Designing a minibinder against a DUF1330 protein

The target is a DUF1330 domain-containing protein from Alphaproteobacteria, and the sequence used may be one domain of it.

Target sequence: MGATVIVQAKIKDAEKLAEYSKAAGGTVAEHGGAFTLRAPVLENLTGNVDIDRFVMIEFPDADTARGWYQSAEYQALIPIRDEAAFMVFSLVETT

Its site spans a helical face from Ala14 to Gly25, strands carrying Ile11, Phe35, Arg38, Ala39, Pro40, Asp52 and Arg53, and loops that include Val41, Leu42 and Ile51. The binder has 65 residues in three helices and meets the site mainly through its second helix.

Starting binder: SREEVKRDVERINSLIKKLREEPLDEDERDVYILDAVSLLRKNKKKISDEYYNEALDILREIQKQ

Predicted starting complex, target first:
Amino acid sequence: MGATVIVQAKIKDAEKLAEYSKAAGGTVAEHGGAFTLRAPVLENLTGNVDIDRFVMIEFPDADTARGWYQSAEYQALIPIRDEAAFMVFSLVETT
Amino acid sequence: SREEVKRDVERINSLIKKLREEPLDEDERDVYILDAVSLLRKNKKKISDEYYNEALDILREIQKQ
């Protein structure tokens, strides 16, 4: 049973976001994750959610995704993550 | 405000210049493109269609590289 972490981000500081993304990408790869989407929002077709970017990260299963998020190496990045952007992480099941 | 729009346009131009001229890693390129697109979207109603479309086209070409 596959799992996807869906991330919605509103940019606060682009240079810090680049720094975070480089380090975070390494932690995703170390835990067997793969990015399947990284894209700016072009427009909201309906609704008014103030988000700049969507990211989708595929993992083999939800336990693996949780292990990645809860890992010491990922958690250490949260301070710069919070300076770089407002982010919402949602874990969903995929087939 | 006019001052905010001017600052945002200057930022967009600076980001495009960096994307064309600086040795950026993949994460820097991705984020700078994102920042520029977000600023373009924010200011769409306050800048010319010509500037908007040209800047967006440049960013799309950079992204394909």

All structures and effects on binding here are computed, and none has been tested by experiment. Each step changes the best design so far, called the template, and is compared with it.

What happens when leucine 34, in the binder's second helix, is changed to phenylalanine? The predicted effect is negative. Leu34 sits against the target's Ile11, Pro40, Asp52 and Arg53, whereas the variant cannot be placed reliably. A rigid ring may be too bulky for this space. Leucine stays.

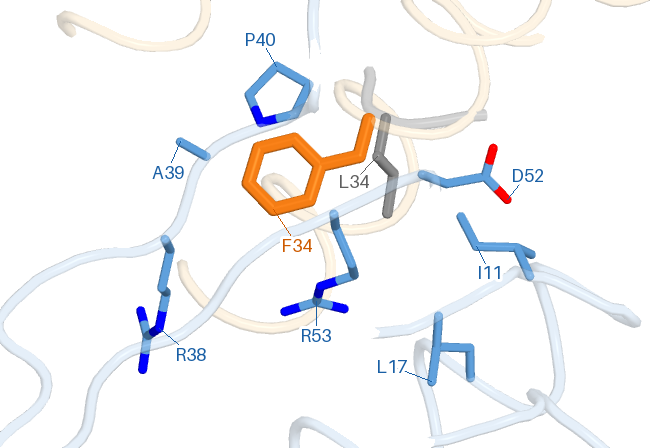
Leucine 34 to phenylalanine near target Ile11, Pro40, Asp52 and Arg53, with the old side chain gray, the new one orange and target residues blue. Here and below, any dashes link polar atoms that lie close in one sampled model; the discussion ignores those that don't recur across predictions.

How does the binder fare with arginine 11 to tryptophan in the first helix and aspartate 30 to glutamate in the second? It is a poorer predicted binder and is dropped. The original residues form salt bridges, Arg11 with target Glu15 and Asp30 with target Arg53. Tryptophan removes a charge and glutamate lengthens a charged side chain, but with no dependable model of the complex, neither can be singled out.

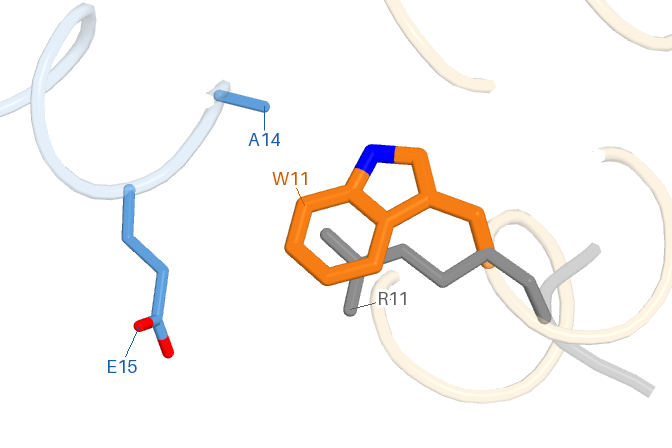
Arginine 11 to tryptophan, beside target Ala14 and Glu15.

What does glutamine 63 to phenylalanine do in the third helix? The predicted effect is about neutral, so the template stands. Gln63 has no lasting contact, while the ring reaches the target's Ala39 and Pro40. Meanwhile, binder Lys18 loses its salt bridge to target Glu15, which may offset the gain.

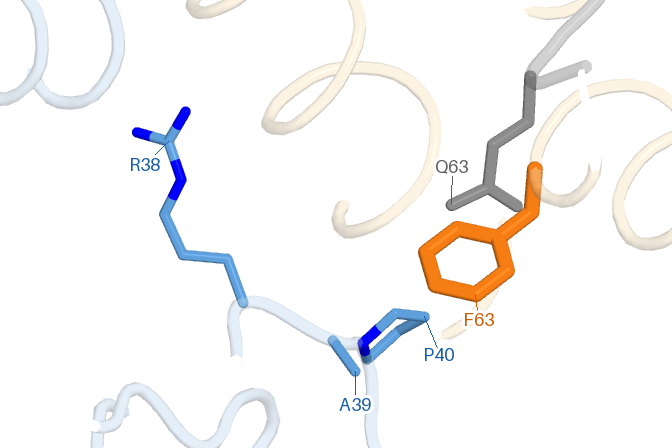
Glutamine 63 to phenylalanine, beside target Arg38, Ala39 and Pro40.

What follows from aspartate 27 to tryptophan together with aspartate 35 to tyrosine, both in the second helix? The pair is favored by the calculation and gives the new template. Asp27 touches target Ser21 and Lys22 and forms a salt bridge with Arg38. Trp27 lies against those residues and extends to Gly25 and Phe35, while binder Glu26 takes over the salt bridge. Tyr35 adds target Ile11 to the Ala14 contact of Asp35, though binder Tyr32 leaves target Glu15. Covering nonpolar surface with rings plausibly explains the gain, but their shares are unknown.

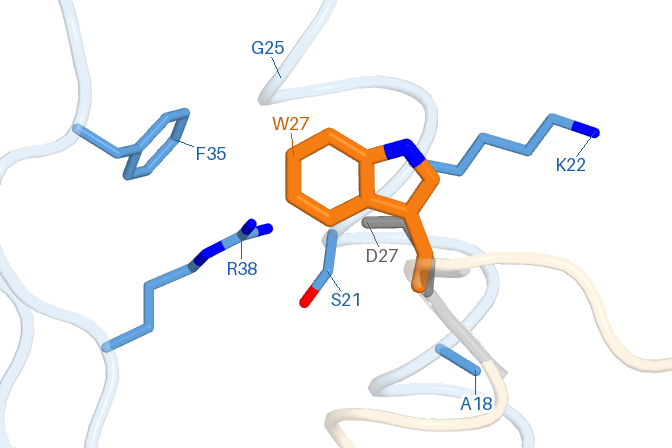
Aspartate 27 to tryptophan, among target Ser21, Lys22, Gly25, Phe35 and Arg38.

What is the effect of glutamate 28 to aspartate with leucine 34 to lysine, in the same helix? The binder is far less likely to bind, by the model, and no reliable pose emerges. Glu28 only grazes target Ala18, so position 34 is the likelier cause, though it is not isolated. Lysine would put a positive charge beside the target's nonpolar Ile11 and Pro40 and its positive Arg53. Neither change is kept.

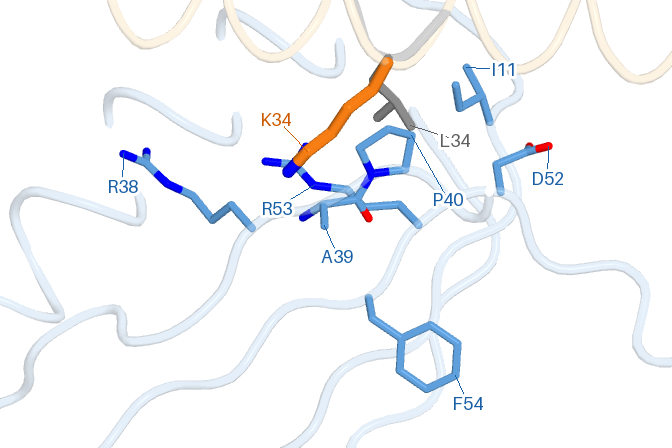
Leucine 34 to lysine, laid onto the earlier design's pose, near target Ile11, Pro40, Asp52 and Arg53.

How do leucine 34 to glutamine and tyrosine 35 to phenylalanine work together? They are disfavored by the calculation and set aside. Gln34 hydrogen-bonds to target Arg53 and touches Ala39 and Pro40, but lets go of Ile11 and Asp52. The new ring at 35 still meets target Ile11 and Ala14, and binder Tyr32 gains Ala14 and Glu15. The loss of nonpolar contact at 34 may outweigh the hydrogen bond, although the missing tyrosine hydroxyl could also matter.

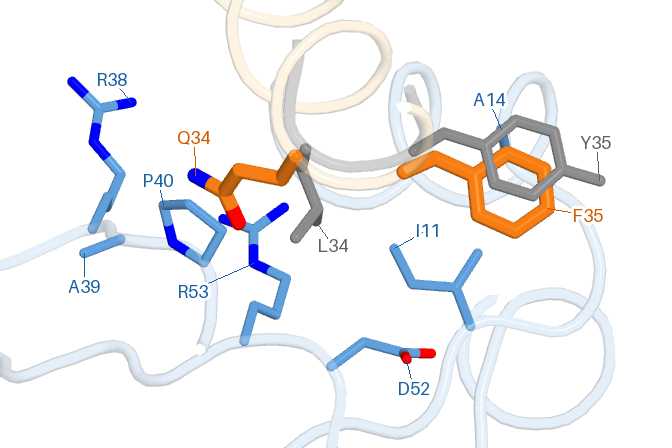
Leucine 34 to glutamine and tyrosine 35 to phenylalanine, near target Ile11, Ala14, Pro40 and Arg53.

What does glutamine 63 to phenylalanine do on the present template? Here the predicted effect is negative, and the change is not adopted. Neither side chain holds a contact with the target, so the contacts do not explain the decline.

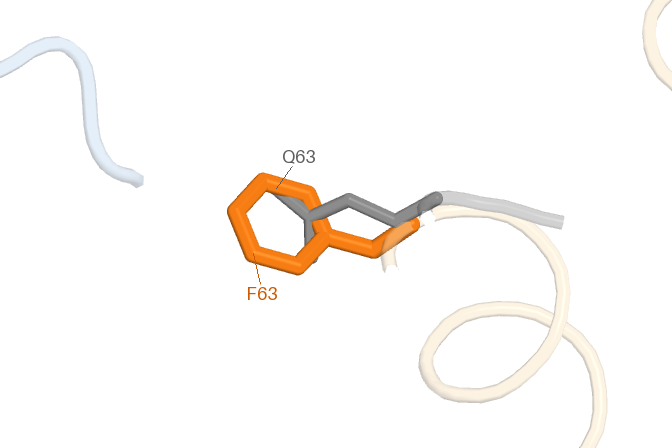
Glutamine 63 to phenylalanine, with no target residue close enough to draw.

What comes of tryptophan 27 to aspartate with valine 31 to asparagine, one helical turn apart? The result is a much poorer predicted binder, whose placement is uncertain. The pair removes the ring spanning target Ser21 to Arg38 and puts a polar amide where Val31 meets target Ala14, Leu17 and Ala18. Both changes probably sacrifice nonpolar contact, and the template is retained.

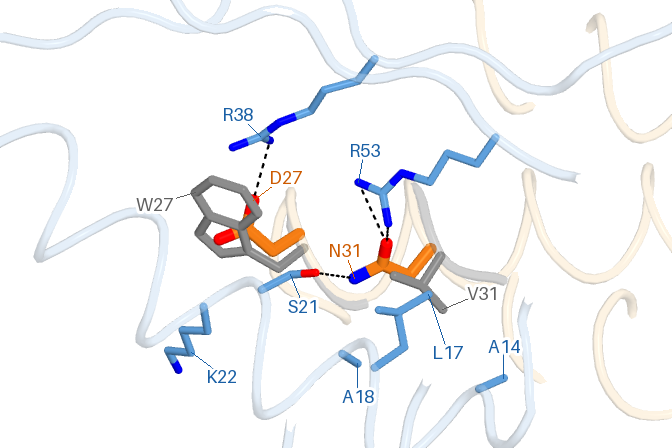
Valine 31 to asparagine and tryptophan 27 to aspartate, near target Ala14, Leu17, Ala18, Lys22 and Arg38.

What happens when leucine 34 to valine accompanies glutamine 63 to phenylalanine? The predicted effect is positive, and both enter the template. Val34 keeps leucine's contacts with target Ile11, Pro40, Asp52 and Arg53. Phe63 now rests on target Ala39 and Pro40, and binder Tyr32 reaches target Ala14. Since Phe63 alone was disfavored on the same template, valine appears to matter, perhaps by letting the binder settle so that the ring can engage.

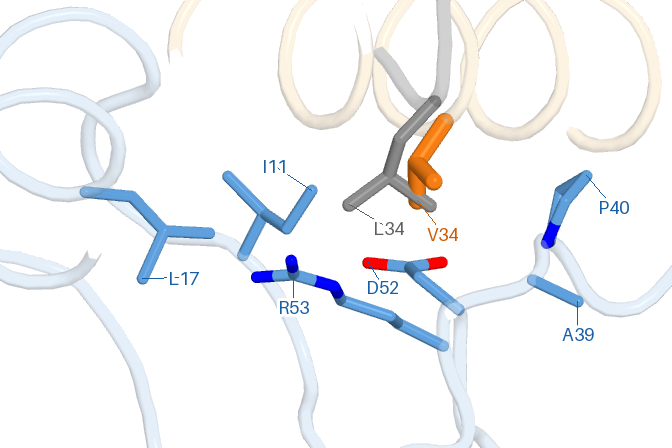
Leucine 34 to valine, among target Ile11, Pro40, Asp52 and Arg53.

How does tryptophan 27 to phenylalanine compare? The calculation finds little difference, and tryptophan stays. The smaller ring touches the same target residues, Ser21, Lys22, Gly25, Phe35 and Arg38, suggesting that either aromatic group can cover this patch. Nearby, binder Asp25 trades its salt bridge with target Lys22 for simple contact, and binder Phe63 slips off target Ala39.

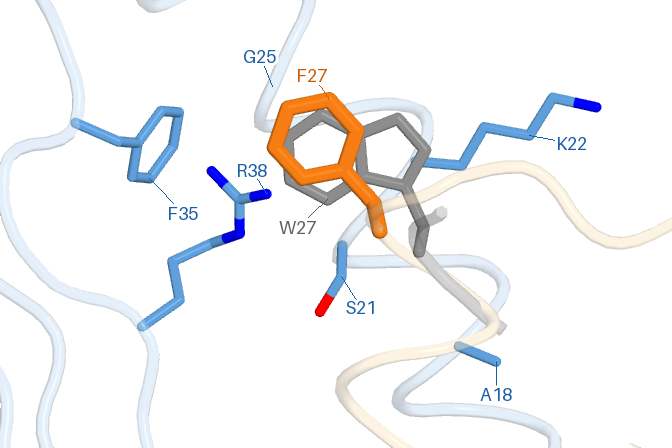
Tryptophan 27 to phenylalanine, among target Ser21, Lys22, Gly25, Phe35 and Arg38.

What about tryptophan 27 to aspartate with valine 34 to tryptophan? This pair is strongly disfavored by the calculation and is discarded. No trustworthy pose is found. The changes strip the ring from the patch around target Phe35 and probably crowd the space between target Ile11 and Pro40, so either could contribute.

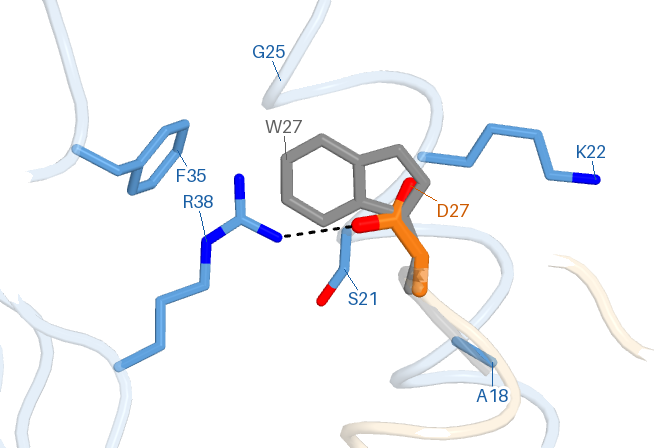
Tryptophan 27 to aspartate, near target Ser21, Lys22, Phe35 and Arg38.

What does leucine 56 to arginine do in the third helix? Predicted binding is essentially unchanged, and leucine remains. Leu56 touches target Leu42, while arginine finds no regular partner. This contact seems to contribute little.

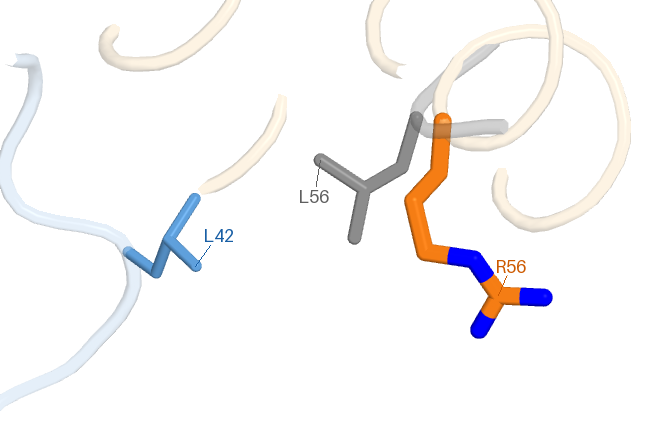
Leucine 56 to arginine, beside target Leu42.

How does the binder respond to tyrosine 32 to phenylalanine and arginine 41 to lysine, both in the second helix? It is about as likely to bind, by the model, so the template holds. Phe32 keeps target Ala14 and adds Glu15. Arg41 hydrogen-bonds to the backbone of target Val41 and Ile51, whereas Lys41 keeps the Val41 bond and the contact with Leu42 but loses Ile51. Binder Arg60 also reaches target Leu42. These similar side chains may simply be tolerated, or small effects may cancel.

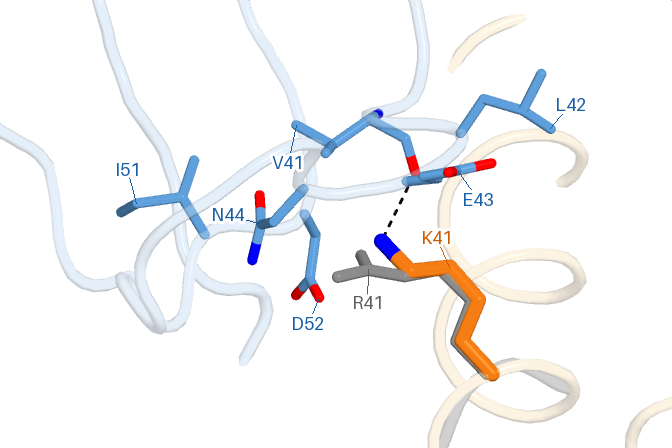
Arginine 41 to lysine, near target Val41, Leu42, Ile51 and Asp52.

What is the outcome of valine 34 to tyrosine alone? The predicted effect is strongly negative. Tyr34 hydrogen-bonds to the backbone of target Arg38 and Ala39 and still touches Pro40 and Arg53, but loses Ile11 and Asp52. Binder Ser38 gains a hydrogen bond to target Asp52. The ring apparently cannot occupy valine's space, and the new bonds do not compensate. Valine stays.

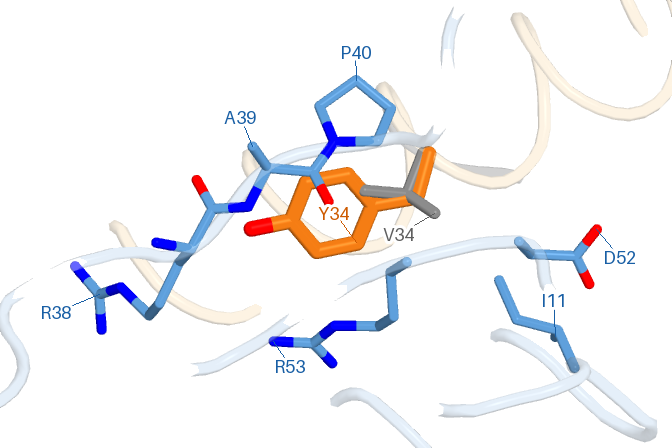
Valine 34 to tyrosine, among target Ile11, Arg38, Ala39, Pro40 and Arg53.

What happens with alanine 36 to glycine, within the second helix? The variant is a better predicted binder and becomes the template. Neither residue is in sustained contact with the target, although binder Arg60 now meets target Leu42. Glycine usually destabilizes a helix, and the contacts offer no clear explanation for this gain.

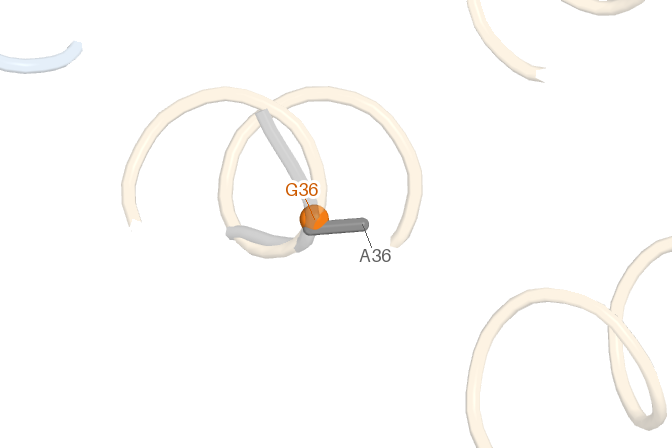
Alanine 36 to glycine, with no target residue close enough to draw.

What results from tyrosine 32 to tryptophan with valine 34 to leucine? Binding becomes much less likely, by the model, and both are dropped. Trp32 keeps target Ala14 and adds Glu15, while Leu34 keeps Ile11, Pro40 and Arg53 but loses Asp52. Leucine fit earlier templates, and these modest shifts do not account for so large a decline or show which change causes it.

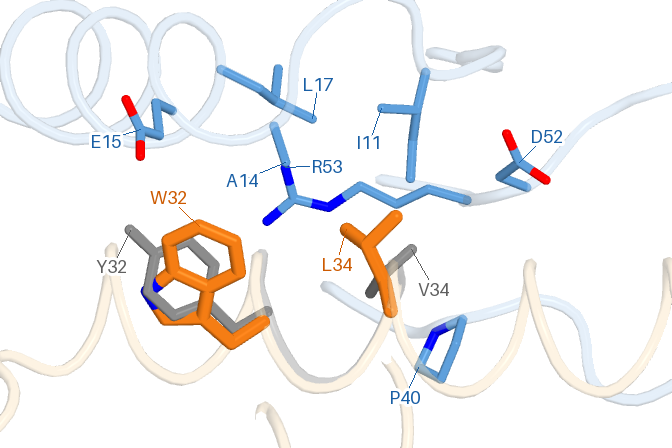
Valine 34 to leucine and tyrosine 32 to tryptophan, near target Ile11, Ala14, Glu15, Pro40 and Asp52.

How does the binder fare with tryptophan 27 to aspartate and phenylalanine 63 to glutamine? The calculation heavily disfavors these returns to starting residues, and neither is kept. Asp27 regains its salt bridge with target Arg38 but leaves Gly25 and Phe35, and Gln63 only brushes Arg38 and Pro40. Binder Val34 also loses target Ile11. Even with a new salt bridge from binder Arg41 to target Asp52, charge pairs seem a poor substitute for the lost nonpolar contacts.

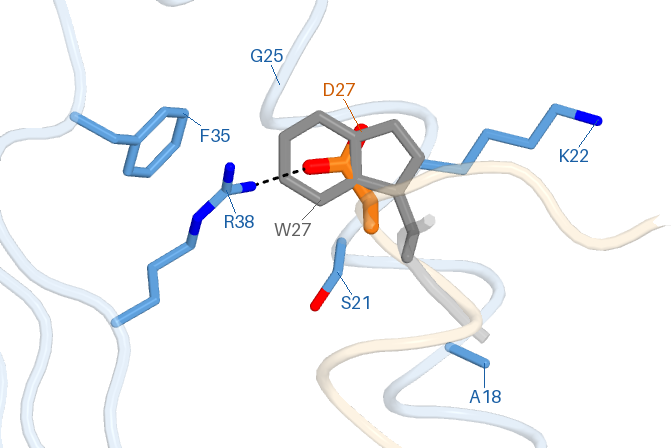
Tryptophan 27 to aspartate, near target Lys22, Gly25, Phe35 and Arg38.

What does tryptophan 27 to glutamine do alone? It gives a poorer predicted binder, so tryptophan is retained. Gln27 still reaches target Ser21, Lys22, Phe35 and Arg38, but not Gly25. Elsewhere, binder Val31 loses target Ala14 and binder Asp25 loses its salt bridge to Lys22. Given that phenylalanine was tolerated, a broad aromatic face appears to suit this patch better than a flexible amide.

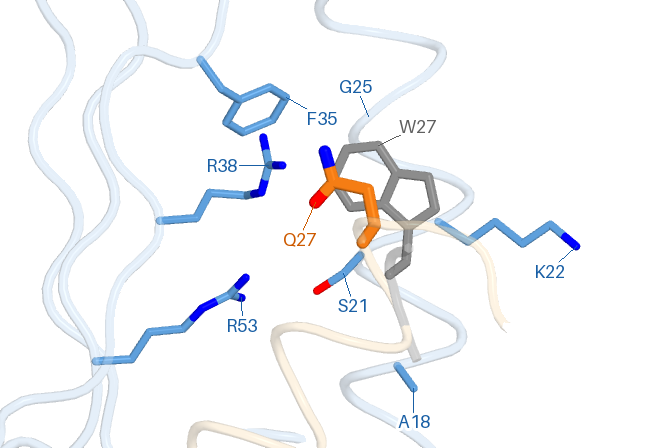
Tryptophan 27 to glutamine, among target Ser21, Lys22, Gly25, Phe35 and Arg38.

What follows from tryptophan 27 to aspartate with tyrosine 35 to glutamate? The predicted effect is negative, leaving the template as it is. Asp27 again pairs with target Arg38 while giving up Gly25 and Phe35, and Glu35 only skims Ile11 and Ala14. New hydrogen bonds, from binder Tyr32 to target Glu15 and binder Ser38 to target Asp52, apparently do not repay replacing both rings with acids.

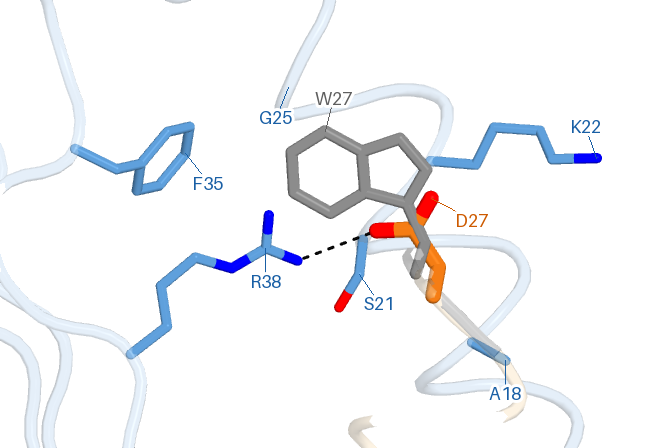
Tryptophan 27 to aspartate, beside target Ser21, Lys22, Phe35 and Arg38.

The best design overall carries aspartate 27 to tryptophan, leucine 34 to valine, aspartate 35 to tyrosine, alanine 36 to glycine and glutamine 63 to phenylalanine. It is a far better predicted binder than the start, with a confidently modeled interface.

Final binder: SREEVKRDVERINSLIKKLREEPLDEWERDVYIVYGVSLLRKNKKKISDEYYNEALDILREIFKQ

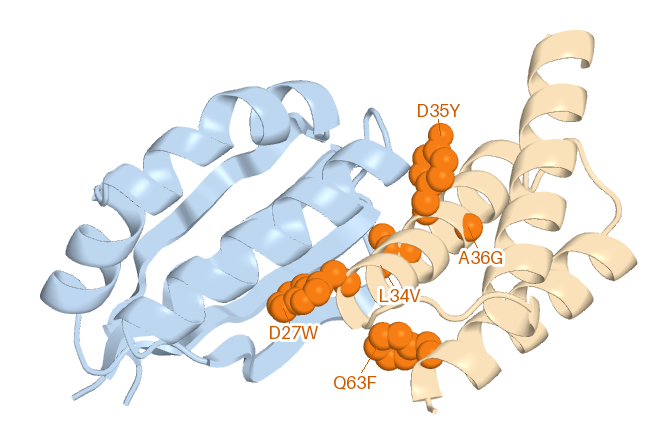
The final complex, with the target pale blue, the binder pale orange and side chains that differ from the start as orange spheres.

The predictions favor a largely nonpolar contact surface along the binder's second helix. Position 27 does best with an aromatic ring, tryptophan or phenylalanine, over the target's Ser21, Lys22, Gly25, Phe35 and Arg38. Position 34 favors a compact aliphatic side chain between target Ile11, Pro40, Asp52 and Arg53, with valine in the best design. Binder Val31 and Tyr35 cover the nonpolar area around target Ala14, though neither was varied alone. Phe63 extends the interface to target Ala39 and Pro40, but is favored only in the step that also brings Val34. Gly36 is favored for unclear reasons.

Charged residues border this surface in the model. Binder Asp25, Glu26 and Asp30 pair with target Lys22, Arg38 and Arg53, respectively, and binder Arg41 hydrogen-bonds to the target's loop backbone. The predictions argue against rings at 34 and glutamine at 27, and, from combined changes, against lysine or glutamine at 34, asparagine at 31 and acids at 27 or 35. Above all, they disfavor giving up well-fitted nonpolar contact for an extra hydrogen bond or salt bridge.